Biochemist: The target is the toxin HicA from Actinomycetota, possibly just one domain of it: MTKQKAIIKALRKAAKARNMPFEQAPRKGGNHDIWLLDGKMIVIPRHKEIPELTTASIYKQAAEKLGKDWWK

The starting antibody Fv, numbered sequentially along each chain, is: VH: QVQLQESGPGLVKPSETLSLTCAVSGYSLNPNLTLGWIRQPPGKGLEWIGSIILDGYINYNPSLKSRVTISVDTSKNQFSLKLSSVTAADTAVYYCAGSRWNSTSFQNWGQGTLVTVSS VL: QSVLTQPPSVSAAPGQKVTISCSGSSSYLKNRDVSWYQQLPGTAPKRLIYDNNKRSSGIPDRFSGSKSGTSATLGITGLQTGDEADYYCGTINRNFVNVFGGGTKLEIK

A model of the two together, with the target as the first chain:
């Protein structure tokens, strides 16, 4: 399990290092927070703790903008 | 494979409400789908009407927002469009389209259905 | 006028190559991913390219995409008569507003 806050922090730090915008889109309910990373949609579950497979999937989706294995 | 099919009346009178349904098959509606409506007047280009991310986030084309409602019925695997106060300018082929929830493009498209607004 | 500008038409002979441009303001293309759609006559659009340069499943590698600044390009090599179609670019902004270009008619002469 990985904290949602840690996932967001990692994404924000990596985006800042690359001069990419990372912004939360307006939300209207549901079980996910929606972010835009340099125009790519990143959807993160609204849970305090995120399963490791889901965490890995989120990081891999962001890799299209942040680079292969950016979280390692 | 995900398949999408539009249905609804092909003829709508001016000032009335255009109502369409998109049936989704080969895949249950879930948080992994983004669904949208796009229209194309005869001989013209594509115009995005609105989309729903399956987590309930709905967005509309600002030029149509006052007249459009998009909804989903997960129990029926259906996705709907209502466009109020129609005029002849709303005559078009209407497509439903979809992709994974994290996509910013439309991977799967229905065949389209022509809706004519005429007296 | 579309916020994404495409040439109304392009033409080329079979076997040649063509490029189709898509341009817009920085609010539409800078920091945005571009997709490309093919619409054969009488059919629904089909996605060719997504995320600027990735081909959809089953799309041959003679279709390619690129993006630079406020411009995106669809490239088609080895043109075939079956490529005669309308081509649209598309993108999404930070508020999830989708926009399409005005479309480009490809004629094979």
């Amino acid at each position: 399990m990985t904290k949602q806050k840690a996932i967001i922090k990692a994404l924000r730090k990596a985006a800042k290092a690359r001069n990419m915008p990372f912004e939360q889109a307006p939300r209207k309910g549901g079980n996910h927070d929606i972010w835009l990373l340099d125009g790519k949609m990143i959807v993160i579950p609204r849970h305090k703790e995120i399963p490791e497979l889901t965490t890995a999937s989120i990081y891999k989706q962001a890799a299209e903008k942040l680079g292969k294995d950016w979280w390692k | 494979q995900v398949q999408l099919q539009e249905s609804g009346p092909g003829l709508v009178k001016p000032s009335e409400t255009l109502s369409l349904t998109c049936a989704v098959s080969g895949y249950s509606l879930n948080p992994n789908l983004t669904l949208g409506w796009i229209r194309q007047p005869p001989g013209k280009g594509l115009e995005w009407i609105g989309s729903i991310i399956l987590d309930g986030y709905i967005n509309y084309n600002p030029s149509l927002k006052s007249r459009v409602t998009i909804s989903v019925d997960t129990s029926k695997n259906q996705f709907s469009l209502k466009l109020s106060s129609v005029t002849a300018a709303d005559t078009a082929v209407y497509y439903c389209a979809g992709s994974r929830w994290n996509s910013t493009s439309f991977q799967n498209w229905g065949q389209g259905t022509l809706v004519t607004v005429s007296s | 006028q579309s916020v994404l500008t495409q040439p109304p038409s392009v033409s080329a002979a079979p076997g040649q190559k063509v490029t189709i441009s898509c341009s817009g303001s920085s609010s539409y293309l800078k920091n945005r991913d571009v997709s490309w759609y093919q619409q054969l006559p009488g059919t629904a659009p089909k996605r060719l390219i997504y995320d600027n340069n990735k081909r959809s499943s089953g799309i041959p590698d003679r279709f390619s995409g690129s993006k630079s600044g406020t411009s995106a390009t669809l490239g088609i090599t080895g043109l075939q008569t079956g490529d005669e179609a309308d081509y649209y670019c598309g993108t999404i902004n930070r508020n999830f507003v989708n926009v399409f270009g005005g479309g480009t008619k490809l004629e094979i002469k």

Structural biologist: All structures and binding effects here are computed, not measured, and may be mistaken.

Biochemist: The first trial is VH Ile53→Val in CDR-H2, where the isoleucine packs against target Met41. What is the impact on binding strength?

Structural biologist: Predicted binding strength decreases, so Ile53 stays. No reliable pose emerges, but valine is one carbon shorter and may not reach the methionine as well.

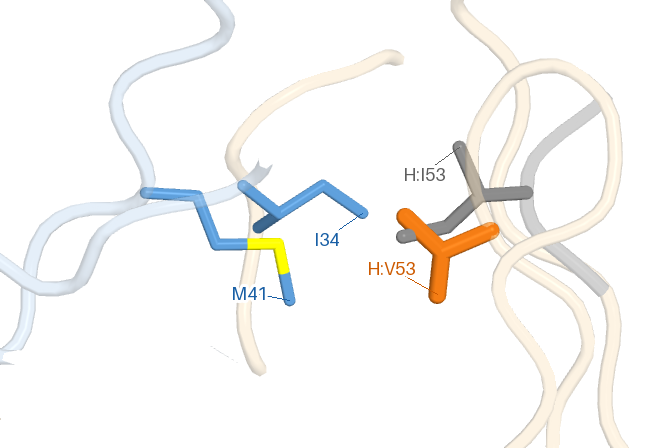
VH Ile53→Val beside target Ile34 and Met41, with the old side chain gray, the new one orange and target residues blue. The close-ups each come from a single predicted structure, whose polar contacts are dashed; the text goes by what most predictions agree on, which may be fewer bonds.

Biochemist: How does VH Ile53→Phe, at that same contact with target Met41, change binding?

Structural biologist: It leaves predicted binding about as is, and is not kept. The ring touches target Met41 and Ile34, while VH Tyr57 loses Ile34 and VH Asp55 gains a salt bridge to target Arg27. A larger hydrophobe seems to fit, with gains and losses balancing.

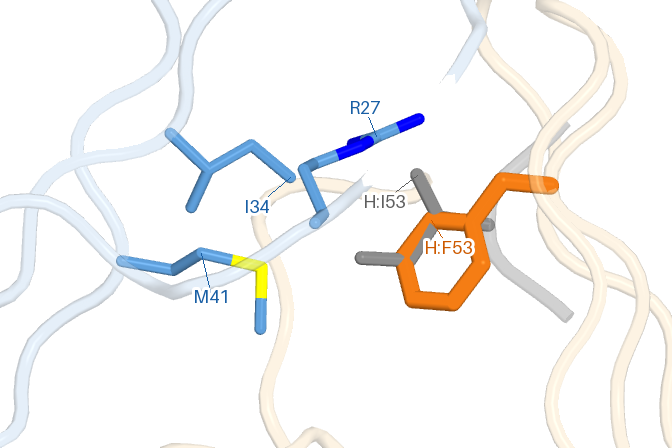
VH Ile53→Phe with target Arg27, Ile34 and Met41.

Biochemist: VL Lys54 in CDR-L2 forms a salt bridge with target Glu64. Is Lys54→Glu likely to be harmful?

Structural biologist: Yes, likely harmful, so lysine stays. The pose is uncertain, but reversing the charge presumably turns attraction into repulsion, especially with VL Asp51 already near that glutamate.

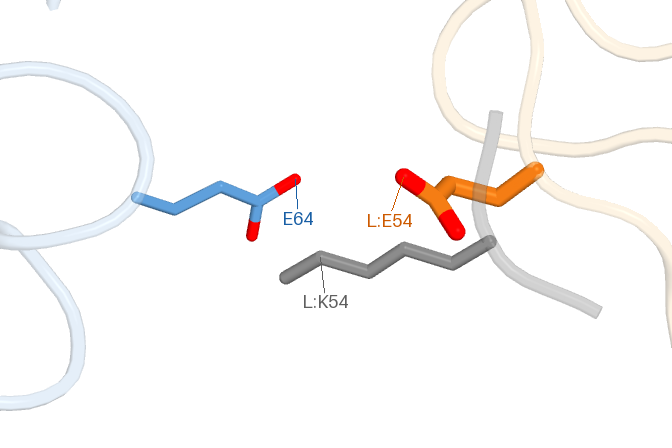
VL Lys54→Glu with target Glu64.

Biochemist: VH Tyr57 in CDR-H2 lies against target Arg27, Lys28 and Ile34. How does Tyr57→Ser compare with the parent, the best design so far?

Structural biologist: Its predicted affinity falls far short, and it is dropped. There is no dependable pose to inspect. Serine may give up the ring's packing without offering anything in return.

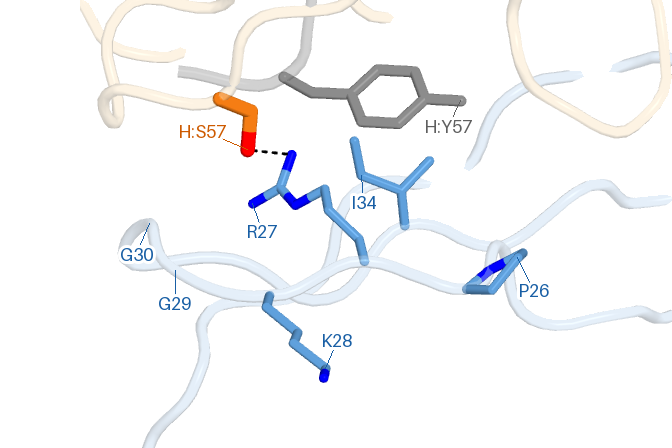
VH Tyr57→Ser with target Pro26 through Gly30 and Ile34.

Biochemist: What impact does VH Tyr57→Asp have, in place of that ring beside target Arg27, Lys28 and Ile34?

Structural biologist: Computed binding strength decreases sharply, again without a trustworthy pose, and tyrosine stays. The nearby positive charges apparently do not compensate, perhaps because aspartate is costly to strip of water beside an isoleucine.

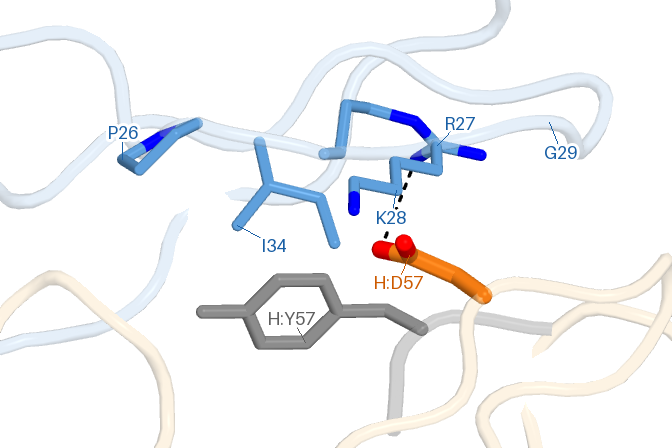
VH Tyr57→Asp with target Pro26 through Gly29 and Ile34.

Biochemist: Next come VH Gly56→Ala in CDR-H2, plus VL Leu29→Met and VL Asp33→Leu in CDR-L1. Gly56 grazes target Lys28, Leu29 has no lasting target contact, and Asp33 forms a salt bridge with target Lys65. How does this set change binding?

Structural biologist: It boosts predicted binding and becomes the parent. VH Ala56 packs against target His32 and Ile34, VL Leu33 rests on target Gly39 and Lys40, and VL Met29 makes no stable contact. VH Ile53 also reaches target Ile34, and VH Asp55 adds hydrogen bonds to target Asn31. The added contacts may outweigh the lost salt bridge, but no single replacement can be credited.

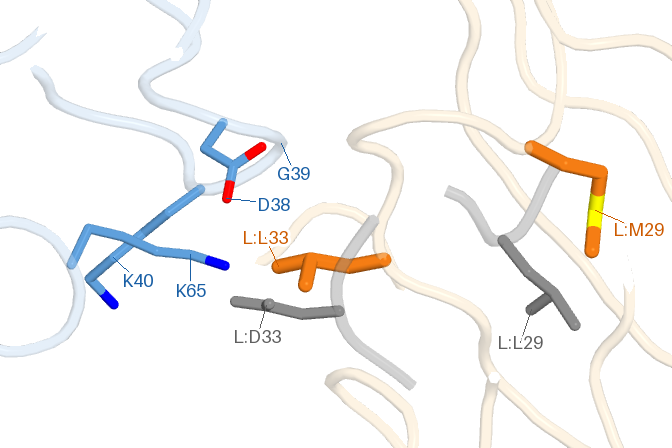
VL Asp33→Leu and Leu29→Met with target Asp38, Gly39, Lys40 and Lys65.

Biochemist: VL Phe96 in CDR-L3 now covers target Ala25, Ile34, Trp35, Leu36 and Met41. Is Phe96→Leu likely to hurt?

Structural biologist: No, it is likely beneficial, and it is carried forward. Leucine keeps target Ala25, Ile34 and Leu36. VL Arg94 gains packing on target Glu23 and a hydrogen bond to the Gln24 backbone, while VL Asn95 meets target Pro26. A smaller hydrophobe may let the loop settle closer.

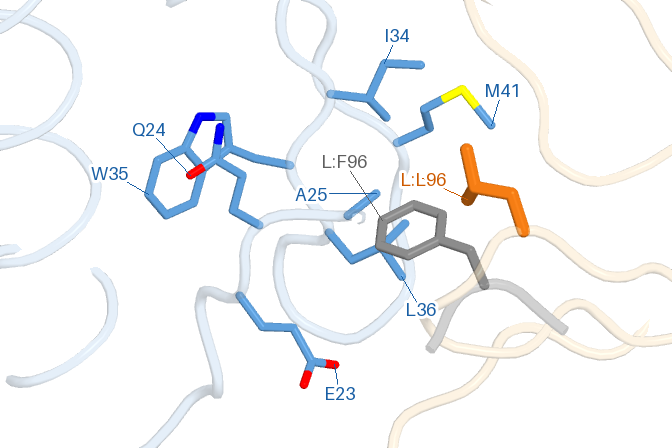
VL Phe96→Leu with target Glu23 through Ala25, Ile34 through Leu36, and Met41.

Biochemist: VH Leu54 in CDR-H2 only brushes target His32. How does Leu54→Phe compare with the parent?

Structural biologist: It matches the parent closely in predicted affinity and is not adopted. The ring reaches target Val43, and VH Tyr57 and Ile58 gain hydrogen bonds to target Pro26 and Lys28, respectively. VH Ala56 loses target Ile34, though, which may offset those gains.

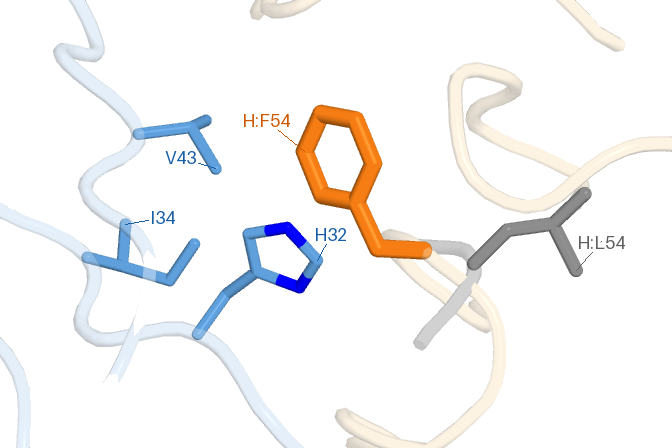
VH Leu54→Phe with target His32, Ile34 and Val43.

Biochemist: Now take VH Tyr57→Val, VL Asn31→Trp and VL Arg94→Lys. Tyr57 touches target Lys28 and Ile34. Asn31, in CDR-L1, packs on target Pro21 and hydrogen-bonds to Asp38 and the Gly39 backbone. Arg94 holds target Glu23 and Gln24. What is the combined impact?

Structural biologist: Predicted binding strength decreases steeply, and the parent stands. VH Val57 keeps both contacts, but VL Trp31 loses the bond to target Asp38, and VL Lys94 only skims the target. Those lost polar contacts are plausible causes, though the three effects cannot be separated.

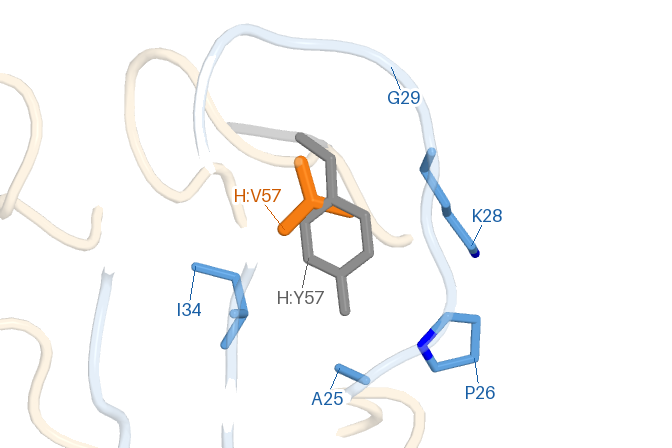
VH Tyr57→Val with target Ala25, Pro26, Lys28, Gly29 and Ile34.

Biochemist: VL Leu96 sits on target Ala25, Ile34 and Leu36. What does Leu96→Ile do to binding?

Structural biologist: Modelled binding is left much as is, so leucine remains. Isoleucine trades target Ile34 for Met41, suggesting that this patch accepts either shape of medium-sized hydrophobe.

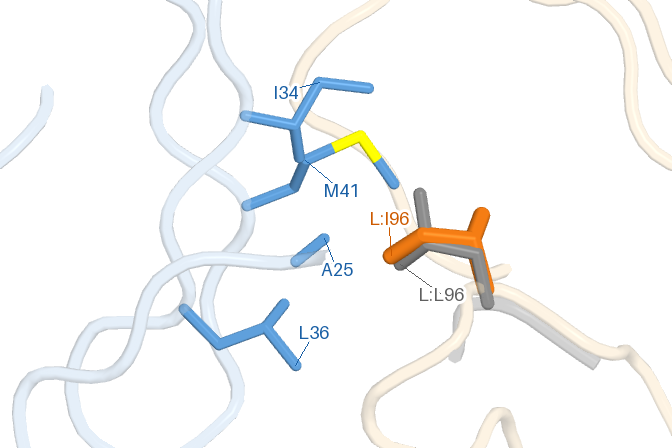
VL Leu96→Ile with target Ala25, Ile34, Leu36 and Met41.

Biochemist: Consider VH Ile53→Glu, Tyr57→Phe and Asn59→Arg, all in CDR-H2. Ile53 contacts target Ile34 and Met41, Tyr57 contacts target Lys28 and Ile34, and Asn59 grazes target Lys28. Is this likely to be harmful?

Structural biologist: Yes, likely very harmful, and none is kept. VH Glu53 and Arg59 hardly reach target Met41, VH Phe57 shifts to target Arg27, Ile34 and Val43, and VH Asp55 loses backbone hydrogen bonds to target Asn31 and His32. A charge facing the hydrophobic patch is a reasonable suspect, but this trial does not isolate it.

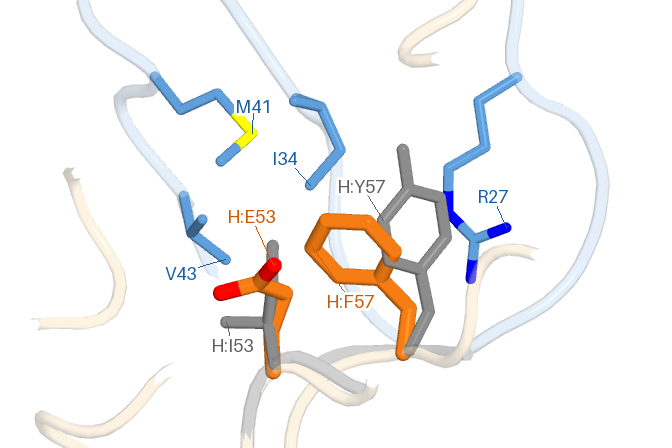
VH Tyr57→Phe and Ile53→Glu with target Arg27, Ile34, Met41 and Val43, the old binder laid onto the new pose.

Biochemist: VH Thr104 in CDR-H3 leans on target Met41. How does Thr104→Val compare with the parent?

Structural biologist: Their expected affinities are close, so threonine stays. Similarly shaped valine keeps that contact, suggesting the hydroxyl matters little. Elsewhere, VH Ala56 gains target His32, while it and VH Ile53 lose target Ile34.

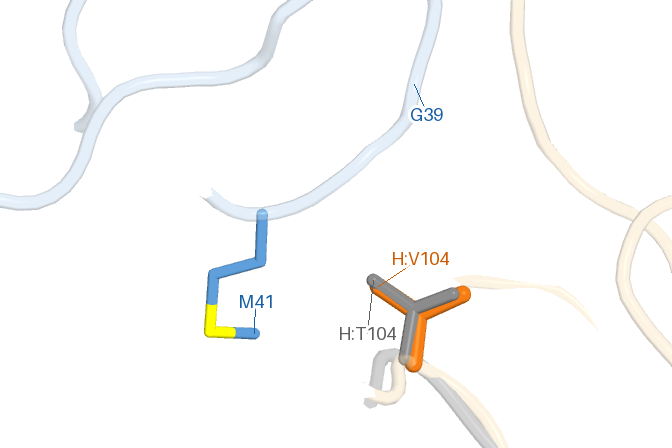
VH Thr104→Val with target Gly39 and Met41.

Biochemist: VH Asn102, also in CDR-H3, hydrogen-bonds to target Gln61. What is the impact of Asn102→Leu?

Structural biologist: Predicted binding strength is essentially unaffected, and asparagine is retained. Leucine gives up the hydrogen bond and packs against target Val43, apparently an even exchange.

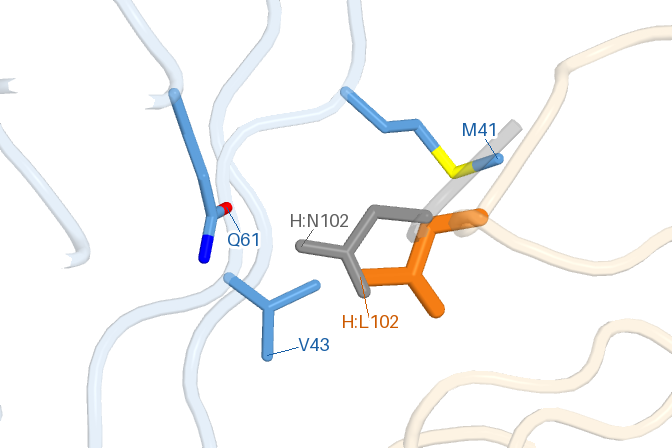
VH Asn102→Leu with target Met41, Val43 and Gln61.

Biochemist: How does VH Tyr57→Gly, removing the side chain that touches target Lys28 and Ile34, change binding?

Structural biologist: It boosts predicted binding and becomes the parent. Glycine just brushes target Lys28 and Gly29, and VH Ala56 gains packing on target His32. The contacts alone do not explain the gain. Glycine may allow a backbone shape that serine and aspartate cannot, although those were tried in an earlier parent, before Ala56 was present.

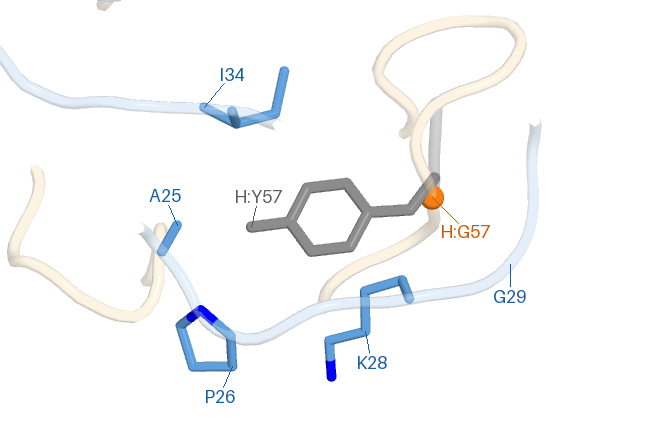
VH Tyr57→Gly with target Ala25, Pro26, Lys28, Gly29 and Ile34.

Biochemist: VL Asn95 in CDR-L3 rests against target Pro26. Is Asn95→Asp likely to be harmful?

Structural biologist: No, likely neutral, and asparagine stays. Aspartate keeps the contact, which probably depends more on shape than charge.

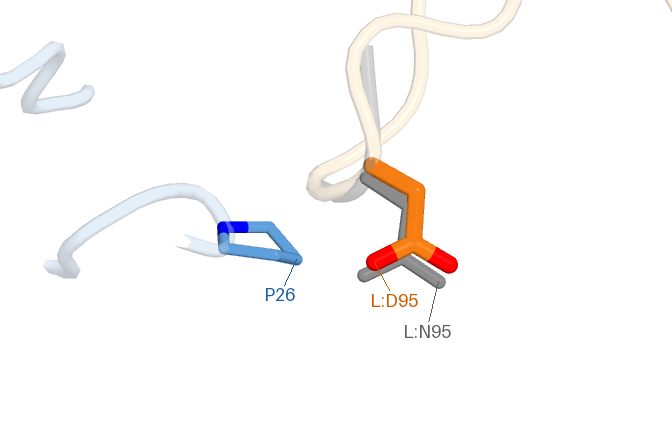
VL Asn95→Asp with target Pro26.

Biochemist: Which design is best overall?

Structural biologist: The one with VH Gly56→Ala and Tyr57→Gly plus VL Leu29→Met, Asp33→Leu and Phe96→Leu. It has a confidently modelled interface and is predicted to bind far better than the start: VH: QVQLQESGPGLVKPSETLSLTCAVSGYSLNPNLTLGWIRQPPGKGLEWIGSIILDAGINYNPSLKSRVTISVDTSKNQFSLKLSSVTAADTAVYYCAGSRWNSTSFQNWGQGTLVTVSS VL: QSVLTQPPSVSAAPGQKVTISCSGSSSYMKNRLVSWYQQLPGTAPKRLIYDNNKRSSGIPDRFSGSKSGTSATLGITGLQTGDEADYYCGTINRNLVNVFGGGTKLEIK

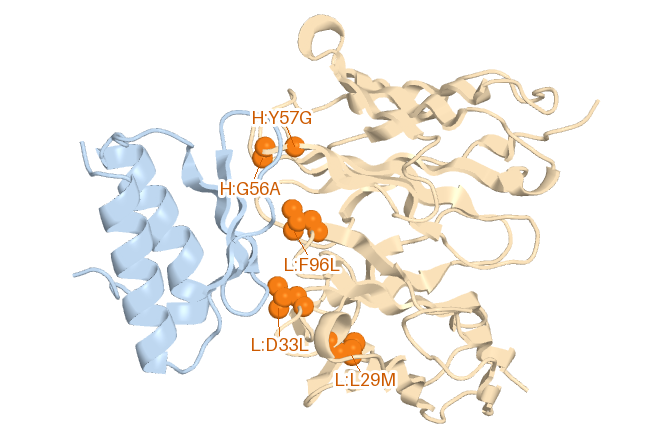
The whole final complex, with the target pale blue, the binder pale orange and side chains that differ from the start as orange spheres.

Biochemist: What does this target want from a binder?

Structural biologist: The predictions favor hydrophobic cover for the target's strand residues Ile34 and Met41 and nearby Ala25. That means isoleucine or phenylalanine at VH 53, leucine or isoleucine at VL 96, and threonine or valine at VH 104. Against the target's loops, they favor VH Gly57 next to Ala56, and VL Leu33, though the alanine and leucine were only tried as part of a set.

Polar contacts surround that patch: VH Asp55 with target Asn31 and His32, VL Asn31 with target Asp38 and Gly39, VL Arg94 with target Glu23 and Gln24, and VL Lys54 with target Glu64. VH 54, VH 102 and VL 95 tolerate the alternatives tried.

The predictions argue against shortening VH Ile53, making VL 54 acidic, or putting serine or aspartate at VH 57. Less certainly, they warn against a charge at VH 53 and against giving up the hydrogen bonds of VL Asn31 and Arg94.